# Fitting a nanobody to an archaeal DUF120 protein

A phenylalanine sits on a helix of the target, its ring offering a broad, oily surface to an approaching binder. Around it lie leucines, valines and prolines, mixed with backbone groups available for hydrogen bonding. The target is a DUF120 domain-containing protein from a Candidatus Bathyarchaeota archaeon, and the binder is a 119-residue nanobody.

Target sequence: MHFKYSRYTTLYGLIVSGRGVASKFTSYRWFKEFIRDRFGFTPTPGTLNILLAPRSSIILQKILSNPNLGVKLEPPEGFKPAVLFKASILGVPSALVHPIIEGRRIELAEFVSPVNFRRSFNLKDLTPILVQLDIDK

Starting nanobody: QVQLVESGGGLVQAGGSLRLSCGASGTTFRINLMGWYRQASGKQRELVASITSQGYIKYADSVKGRFTISRDNAKNTVYLQMNSLKPEDTAVYYCKAMIYRDNSLYDYWGQGTQVTVSS

Here is the predicted structure of the unmutated complex.
């Protein structure tokens, strides 16, 4: 019997606006139910988009290259598959949603959350932000 | 029961300084944001300054360079150092805390403390 530890890594970036691919999922009941069942919250519509700093992009790329990490989303026809990771932003449970699309830029990270961070925390574009990512999920 | 208690308000001459404090009690949850709002007579309540649990600070344009917000997470206390006070800063100052629980963010407000800046 050995200790089980949760591994968190911290990503750093700037809040950016714009439509992301994952934001399209957030209006559908199947996606809300998936997030609630696997991550324990009901997402609000839209995503928080973060342009990752170069060091954080490298970290995320390594995490994404490991097929044993993350929660796999196999969506209904017409949607791209995705890999998801549990996250925490400003102490609020969140999830990274990384759609599996050829040529996708890793530095443009999309997060779903139960709250609208920009409105609730009055956050502007280019605001620095830290994300704690749980790589065991 | 979450309770916010403000202190440090009062009467001060223009150019003077005041330090407001606000302690939060009655919660075991992380306080995701603490901040100060103010309401002058006949006006809407407006943001003065806020600070998140990660330390991100936002100021109203009218107070930048004169006011400094800070936070002591161990004491769940937020402070507002107000320097170079102007008559336009006269208002009731309210402490705010934002706490995530049960899939929602909840706002909690203090009762307010009067700041009066005389000419």
């Amino acid at each position: 019997m050995h200790f089980k530890y949760s591994r968190y890594t911290t990503l750093y970036g700037l809040i950016v606006s714009g439509r992301g691919v994952a934001s399209k999922f957030t209006s559908y009941r199947w996606f809300k139910e998936f997030i609630r069942d696997r991550f324990g919250f009901t997402p609000t519509p839209g995503t928080l988009n973060i342009l990752l700093a170069p060091r954080s992009s490298i970290i995320l790329q390594k995490i994404l290259s490991n097929p044993n990490l993350g929660v796999k989303l196999e969506p209904p026809e017409g949607f791209k598959p995705a890999v998801l990771f549990k996250a925490s932003i400003l102490g609020v449970p969140s999830a990274l949603v990384h759609p599996i699309i050829e040529g996708r830029r890793i530095e443009l990270a999309e997060f779903v959350s139960p709250v609208n961070f920009r409105r609730s925390f009055n956050l502007k574009d280019l605001t620095p932000i830290l994300v704690q990512l749980d790589i065991d999920k | 029961q979450v309770q916010l208690v403000e202190s440090g308000g009062g009467l001060v001459q223009a150019g003077g300084s005041l330090r407001l404090s606000c302690g939060a009690s009655g919660t075991t949850f992380r306080i995701n944001l603490m901040g100060w709002y103010r309401q002058a007579s006949g006006k809407q309540r407006e943001l003065v300054a806020s600070i998140t649990s990660q330390g991100y600070i936002k100021y109203a344009d009218s107070v930048k360079g004169r006011f400094t917000i800070s936070r002591d997470n161990a004491k769940n206390t937020v402070y507002l150092q107000m320097n170079s006070l102007k008559p336009e800063d006269t208002a009731v100052y309210y402490c705010k805390a934002m706490i995530y629980r049960d899939n929602s963010l909840y706002d909690y407000w203090g009762q307010g403390t009067q700041v009066t800046v005389s000419s």

Residues are numbered sequentially along each chain, without an antibody numbering scheme. All structures and shifts in binding here come from computation, not experiment.

That phenylalanine is F121, and the starting nanobody meets it with N32 and L33 from its first binding loop, CDR1, and M98 and L105 from CDR3. CDR2 lies against the target's L90 and the strand from T127 to L130. Each variant makes one change to the current lead, the best design so far.

## 1. N32→F

Q: Is binding predicted to survive N32→F intact?

A: No, it weakens sharply. In the starting design, this CDR1 asparagine hydrogen-bonds to the backbone of the target's L90 and rests against F121. Phenylalanine might seem a natural partner for such oily neighbours, but it is much bigger and its ring cannot make that bond. The variant has no reliable modelled position on the target, so either drawback is only a possible cause.

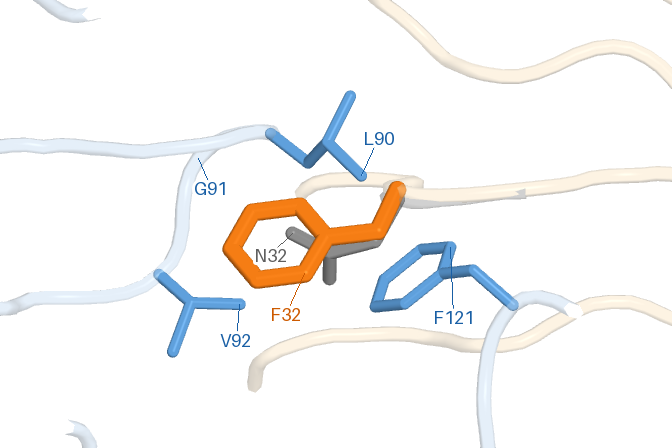
N32→F is overlaid on the earlier pose, with the old side chain gray, the new one orange, and target residues L90, G91, V92 and F121 blue. Dashes in these pictures mark polar contacts in a single prediction; the discussion ignores those that don't recur across predictions.

## 2. N32→D

Q: What does N32→D do to predicted binding?

A: It weakens binding greatly. Aspartate keeps nearly the shape of asparagine, but trades an amide that can donate hydrogen bonds for a negative charge. That plausibly suits neither the target's L90 backbone nor the F121 ring, although the modelled complex is too uncertain to show new contacts. Matching the size is apparently not enough, and N32 stays.

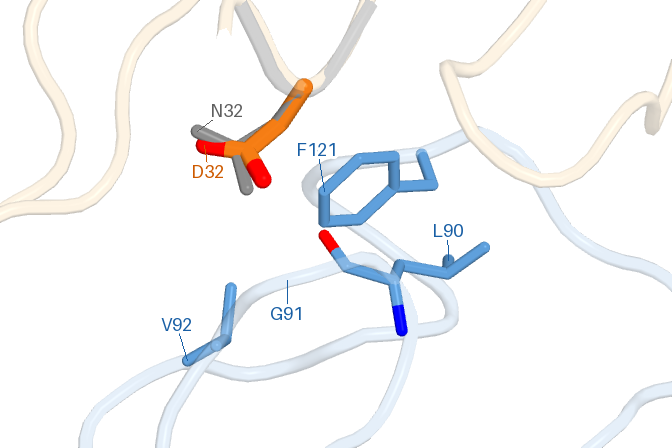
N32→D is superimposed on the earlier pose beside target residues L90, G91, V92 and F121.

## 3. Y56→I

Q: How does predicted affinity respond to Y56→I?

A: It rises substantially, and this variant becomes the current lead. The CDR2 tyrosine lies along the target's T127, P128 and I129, hydrogen-bonding to the backbone of P128 and I129. Isoleucine gives up those bonds, keeps T127 and reaches L123. A compact side chain may simply fit here better than a long aromatic one. Hydrogen bonds need not be a net benefit, since their partners must first shed water.

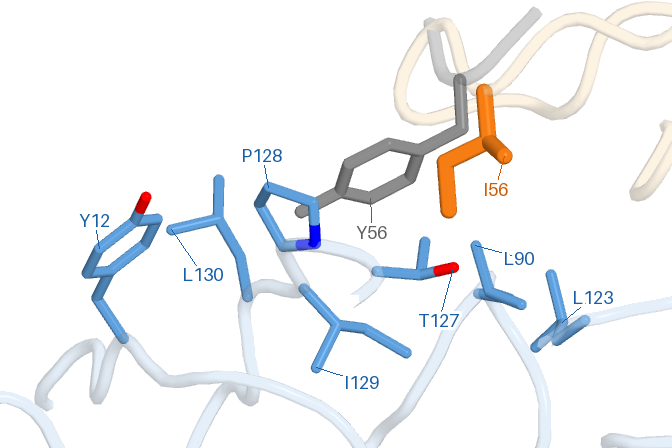
Y56→I is shown with target residues including L123, T127, P128 and I129.

## 4. Y100→I

Q: Does modelled binding come through Y100→I intact?

A: No, it drops steeply. The tyrosine in CDR3 covers a nonpolar patch formed by the target's V92, P93, P114 and V115. Isoleucine is hydrophobic too, but lacks the reach and the flat face that lets an aromatic ring lie against proline. Lost coverage is a reasonable guess, though no dependable arrangement emerges for the variant.

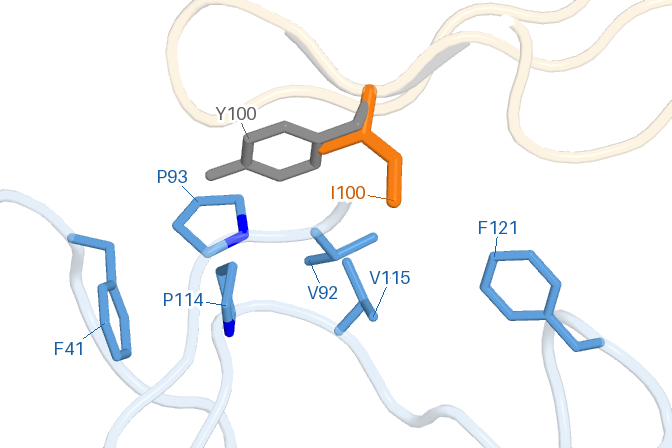
Y100→I is placed on the earlier pose among target residues including V92, P93, P114 and V115.

## 5. Q54→M

Q: What is Q54→M expected to do to binding?

A: It weakens binding severely. In CDR2, glutamine touches the target's L90 and L130 and hydrogen-bonds to the L130 backbone. Methionine, similar in length but without the amide, retains only L90. Elsewhere, the binder's K58 exchanges its packing against the target's N122 for a bond to that residue's backbone. Losing the hold on L130 is the likeliest cost.

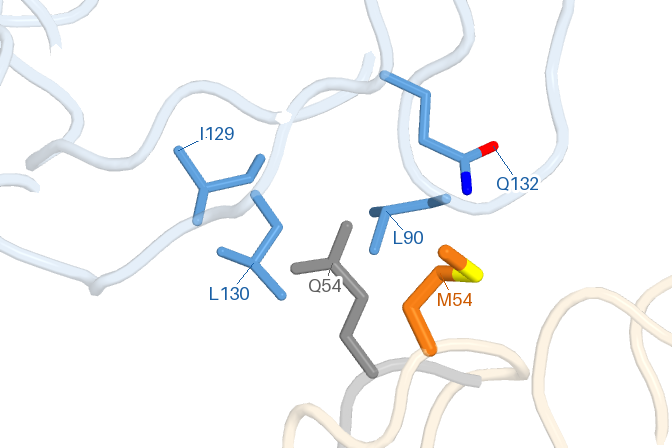
Q54→M appears beside target residues L90, I129, L130 and Q132.

## 6. K58→Y

Q: What happens to predicted affinity with K58→Y?

A: It falls a long way. The CDR2 lysine leans on the target's N122, while tyrosine touches both N122 and K124. The binder also gains a hydrogen bond from S50 to N122 and contact between T52 and the target's F121.

However, the binder's K64 now sits near the target's K124, pairing positive charges, and its N103 loses a bond to the target's T42 backbone. Accommodating the ring may shift the interface at a cost greater than the added contacts repay.

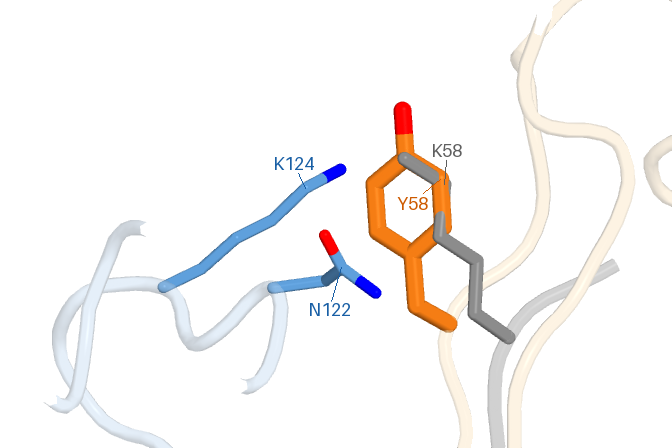
K58→Y is drawn with target residues N122 and K124.

## 7. Y100→H

Q: Is binding expected to stay intact after Y100→H?

A: No, it becomes far weaker. Histidine preserves an aromatic ring at this CDR3 position, but a smaller, more polar one, probably a poor match for the target's valines and prolines. The variant cannot be placed with confidence, so this remains an inference. Together with the isoleucine result, it suggests that the patch needs both breadth and hydrophobic character.

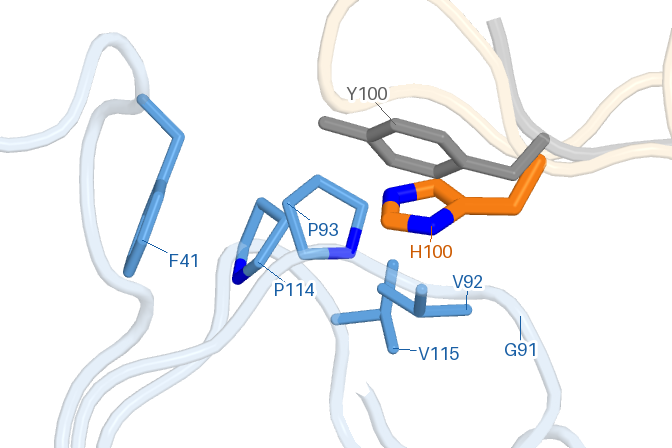
Y100→H is overlaid on the earlier pose near target residues including V92, P93, P114 and V115.

## 8. M98→Y

Q: What effect does M98→Y have on computed binding?

A: It weakens binding drastically. In the current lead, this CDR3 methionine nestles against the target's F121. Methionine is flexible and can mould itself to a ring, whereas tyrosine is wide and rigid, with a hydroxyl to satisfy. Crowding is plausible, but there is no trustworthy model of the new contacts to confirm it.

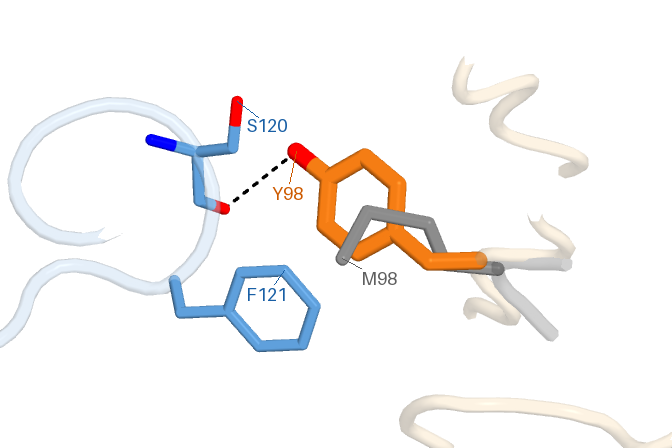
M98→Y is shown next to target residues S120 and F121.

## 9. N103→D

Q: Where does N103→D leave predicted affinity?

A: It holds about steady. Both side chains hydrogen-bond from CDR3 to the backbone of the target's T42. Aspartate adds a salt bridge to the target's R36 and contact with F41 and P114. The cost of drawing a charge out of water may cancel those gains. With no clear advantage, the change is not carried forward.

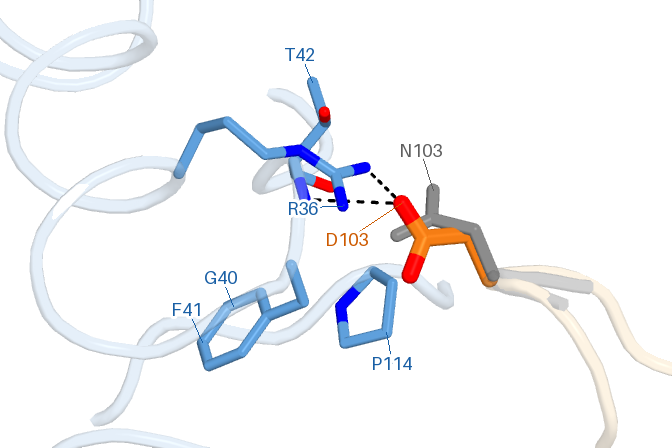
N103→D appears with target residues including R36, F41, T42 and P114.

## 10. I56→T

Q: Does predicted binding survive I56→T intact?

A: Yes, essentially intact. Threonine keeps isoleucine's contact with the target's L123 and loses T127, while the binder's T52 picks up the target's F121. Both side chains are compact and branch near the backbone, which suggests that shape matters more here than being fully nonpolar. The current lead keeps I56.

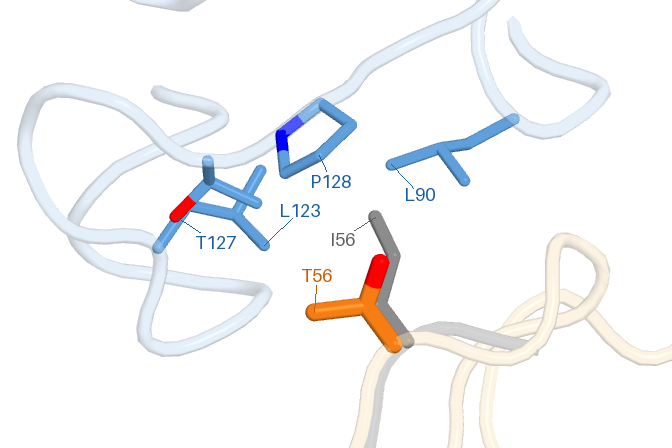
I56→T is drawn beside target residues L90, L123, T127 and P128.

## 11. K58→N

Q: What does K58→N do to modelled binding?

A: It strengthens binding, and N58 joins I56 in the current lead. Asparagine preserves lysine's contact with the target's N122 and adds a hydrogen bond to its backbone. A short, neutral amide seems well suited to this loop. Removing a positive charge from the neighbourhood of the target's K124 may also help.

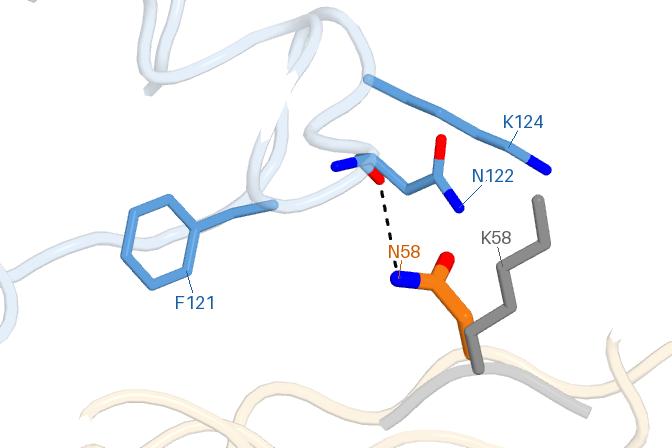
K58→N is shown with target residues F121, N122 and K124.

## 12. N58→T

Q: How does computed affinity respond to N58→T?

A: It falls, so N58 stays. Like asparagine, threonine touches the target's N122 and bonds to its backbone. The binder even gains packing from L47 and a hydrogen bond from S50, both to N122. The contacts do not explain this loss, although a shorter, branched side chain might make the same bond with poorer geometry.

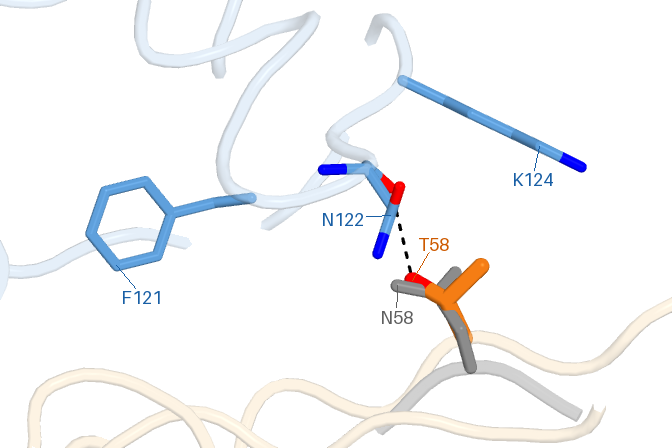
N58→T appears alongside target residues F121, N122 and K124.

## 13. Q54→V

Q: Is binding predicted to withstand Q54→V?

A: No, it weakens greatly. Valine only grazes the target's L90 and loses glutamine's packing and backbone bond at L130. The binder's T52 gains contact with the target's F121, and N58 bonds to the F121 backbone, but these apparently cannot compensate. As with methionine, the result points to the value of an amide that reaches L130.

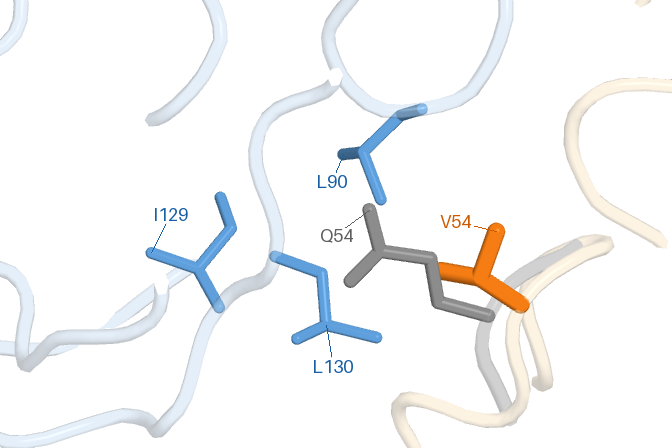
Q54→V is drawn with target residues L90, I129 and L130.

## 14. S53→I

Q: What is the predicted effect of S53→I on binding?

A: It strengthens binding, and I53 is carried forward with I56 and N58. The small CDR2 serine merely brushes the target's L90 and G91, whereas isoleucine settles against L90. The gain probably comes from covering more of that leucine with a nonpolar side chain, without sacrificing any hydrogen bond to the target.

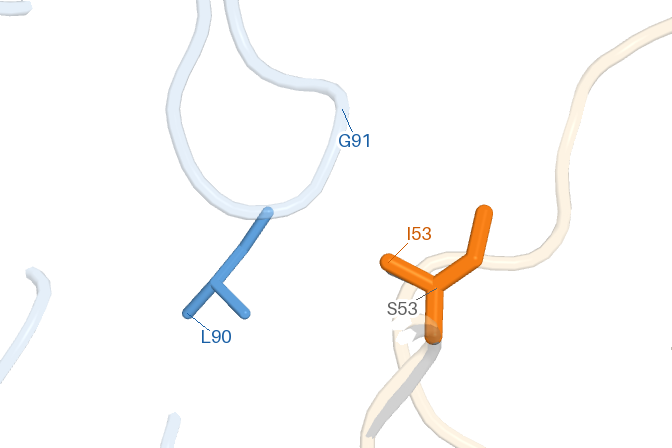
S53→I is shown beside target residues L90 and G91.

## 15. Q54→W

Q: What becomes of predicted affinity after Q54→W?

A: It falls sharply. Tryptophan keeps contact with the target's L90 and L130 and spreads onto S88 and I89, while the binder's T52 meets the target's F121. Yet the hydrogen bond to the L130 backbone is gone. Methionine, valine and tryptophan differ widely in shape and all lose that bond, making it the simplest explanation for their shared decline.

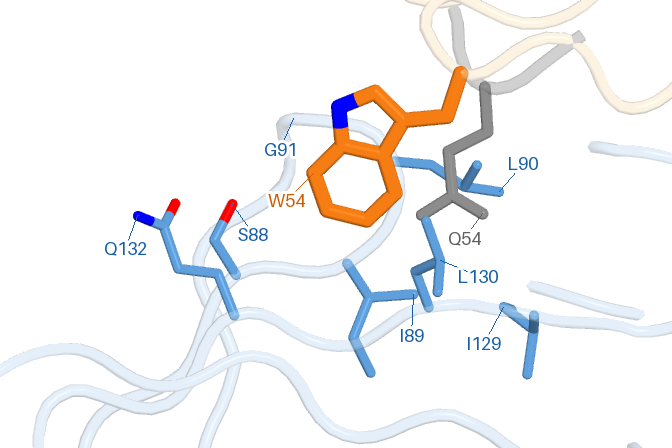
Q54→W appears among target residues including S88, I89, L90 and L130.

## 16. L105→Y

Q: Does computed binding remain intact with L105→Y?

A: No, it is much weaker. This CDR3 leucine bridges the target's V115 and F121, but tyrosine holds only V115. The binder's N103 also loses its bond to the target's T42 backbone, although S50 gains one to the target's N122. The larger ring may push CDR3 out of its snug fit, and the change is dropped.

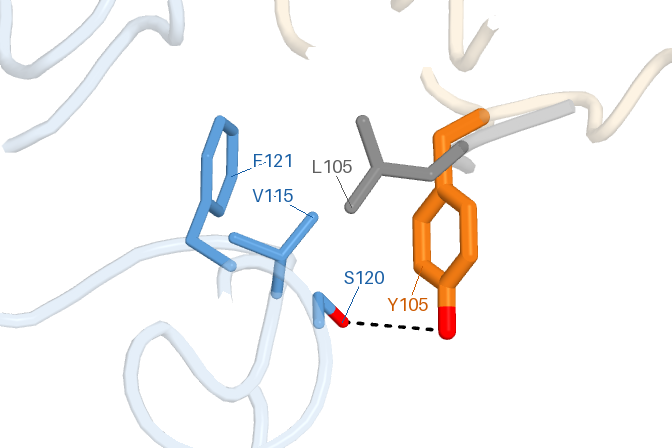
L105→Y is drawn with target residues V115, S120 and F121.

## The resulting design

The best design overall combines S53→I, Y56→I and K58→N, all in CDR2. It is predicted to bind far better than the starting nanobody, and its interface is modelled with confidence.

Final nanobody: QVQLVESGGGLVQAGGSLRLSCGASGTTFRINLMGWYRQASGKQRELVASITIQGIINYADSVKGRFTISRDNAKNTVYLQMNSLKPEDTAVYYCKAMIYRDNSLYDYWGQGTQVTVSS

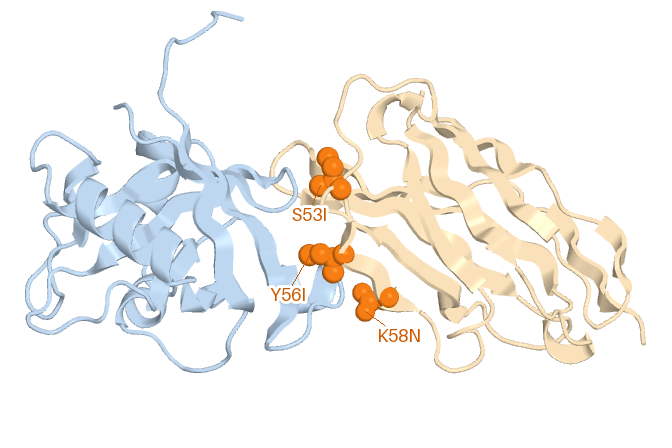
The whole final complex shows the target in pale blue and the binder in pale orange, with the changed side chains I53, I56 and N58 as orange spheres.

## What this target wants

The predictions favor close nonpolar packing around the target's F121, supplied by the binder's L33, M98 and L105, and a broad tyrosine ring at binder position 100 over the valine and proline patch. In CDR2, they favor isoleucine at 53 against the target's L90 and a compact, branched residue at 56 against L123, with isoleucine and threonine about equal.

They also favor neutral amides that reach the target's backbone: the binder's N32 to L90, Q54 to L130 and N58 to N122. Binder position 103 accepts either asparagine or aspartate, both of which bond to the target's T42 backbone.

On the binder, the predictions argue against large aromatics at 32, 54, 58, 98 and 105, a negative charge at 32, nonpolar replacements for Q54 and smaller substitutes for Y100. Extra contacts alone are a poor guide on this surface, especially when they come at the expense of an amide's bond to the target's backbone.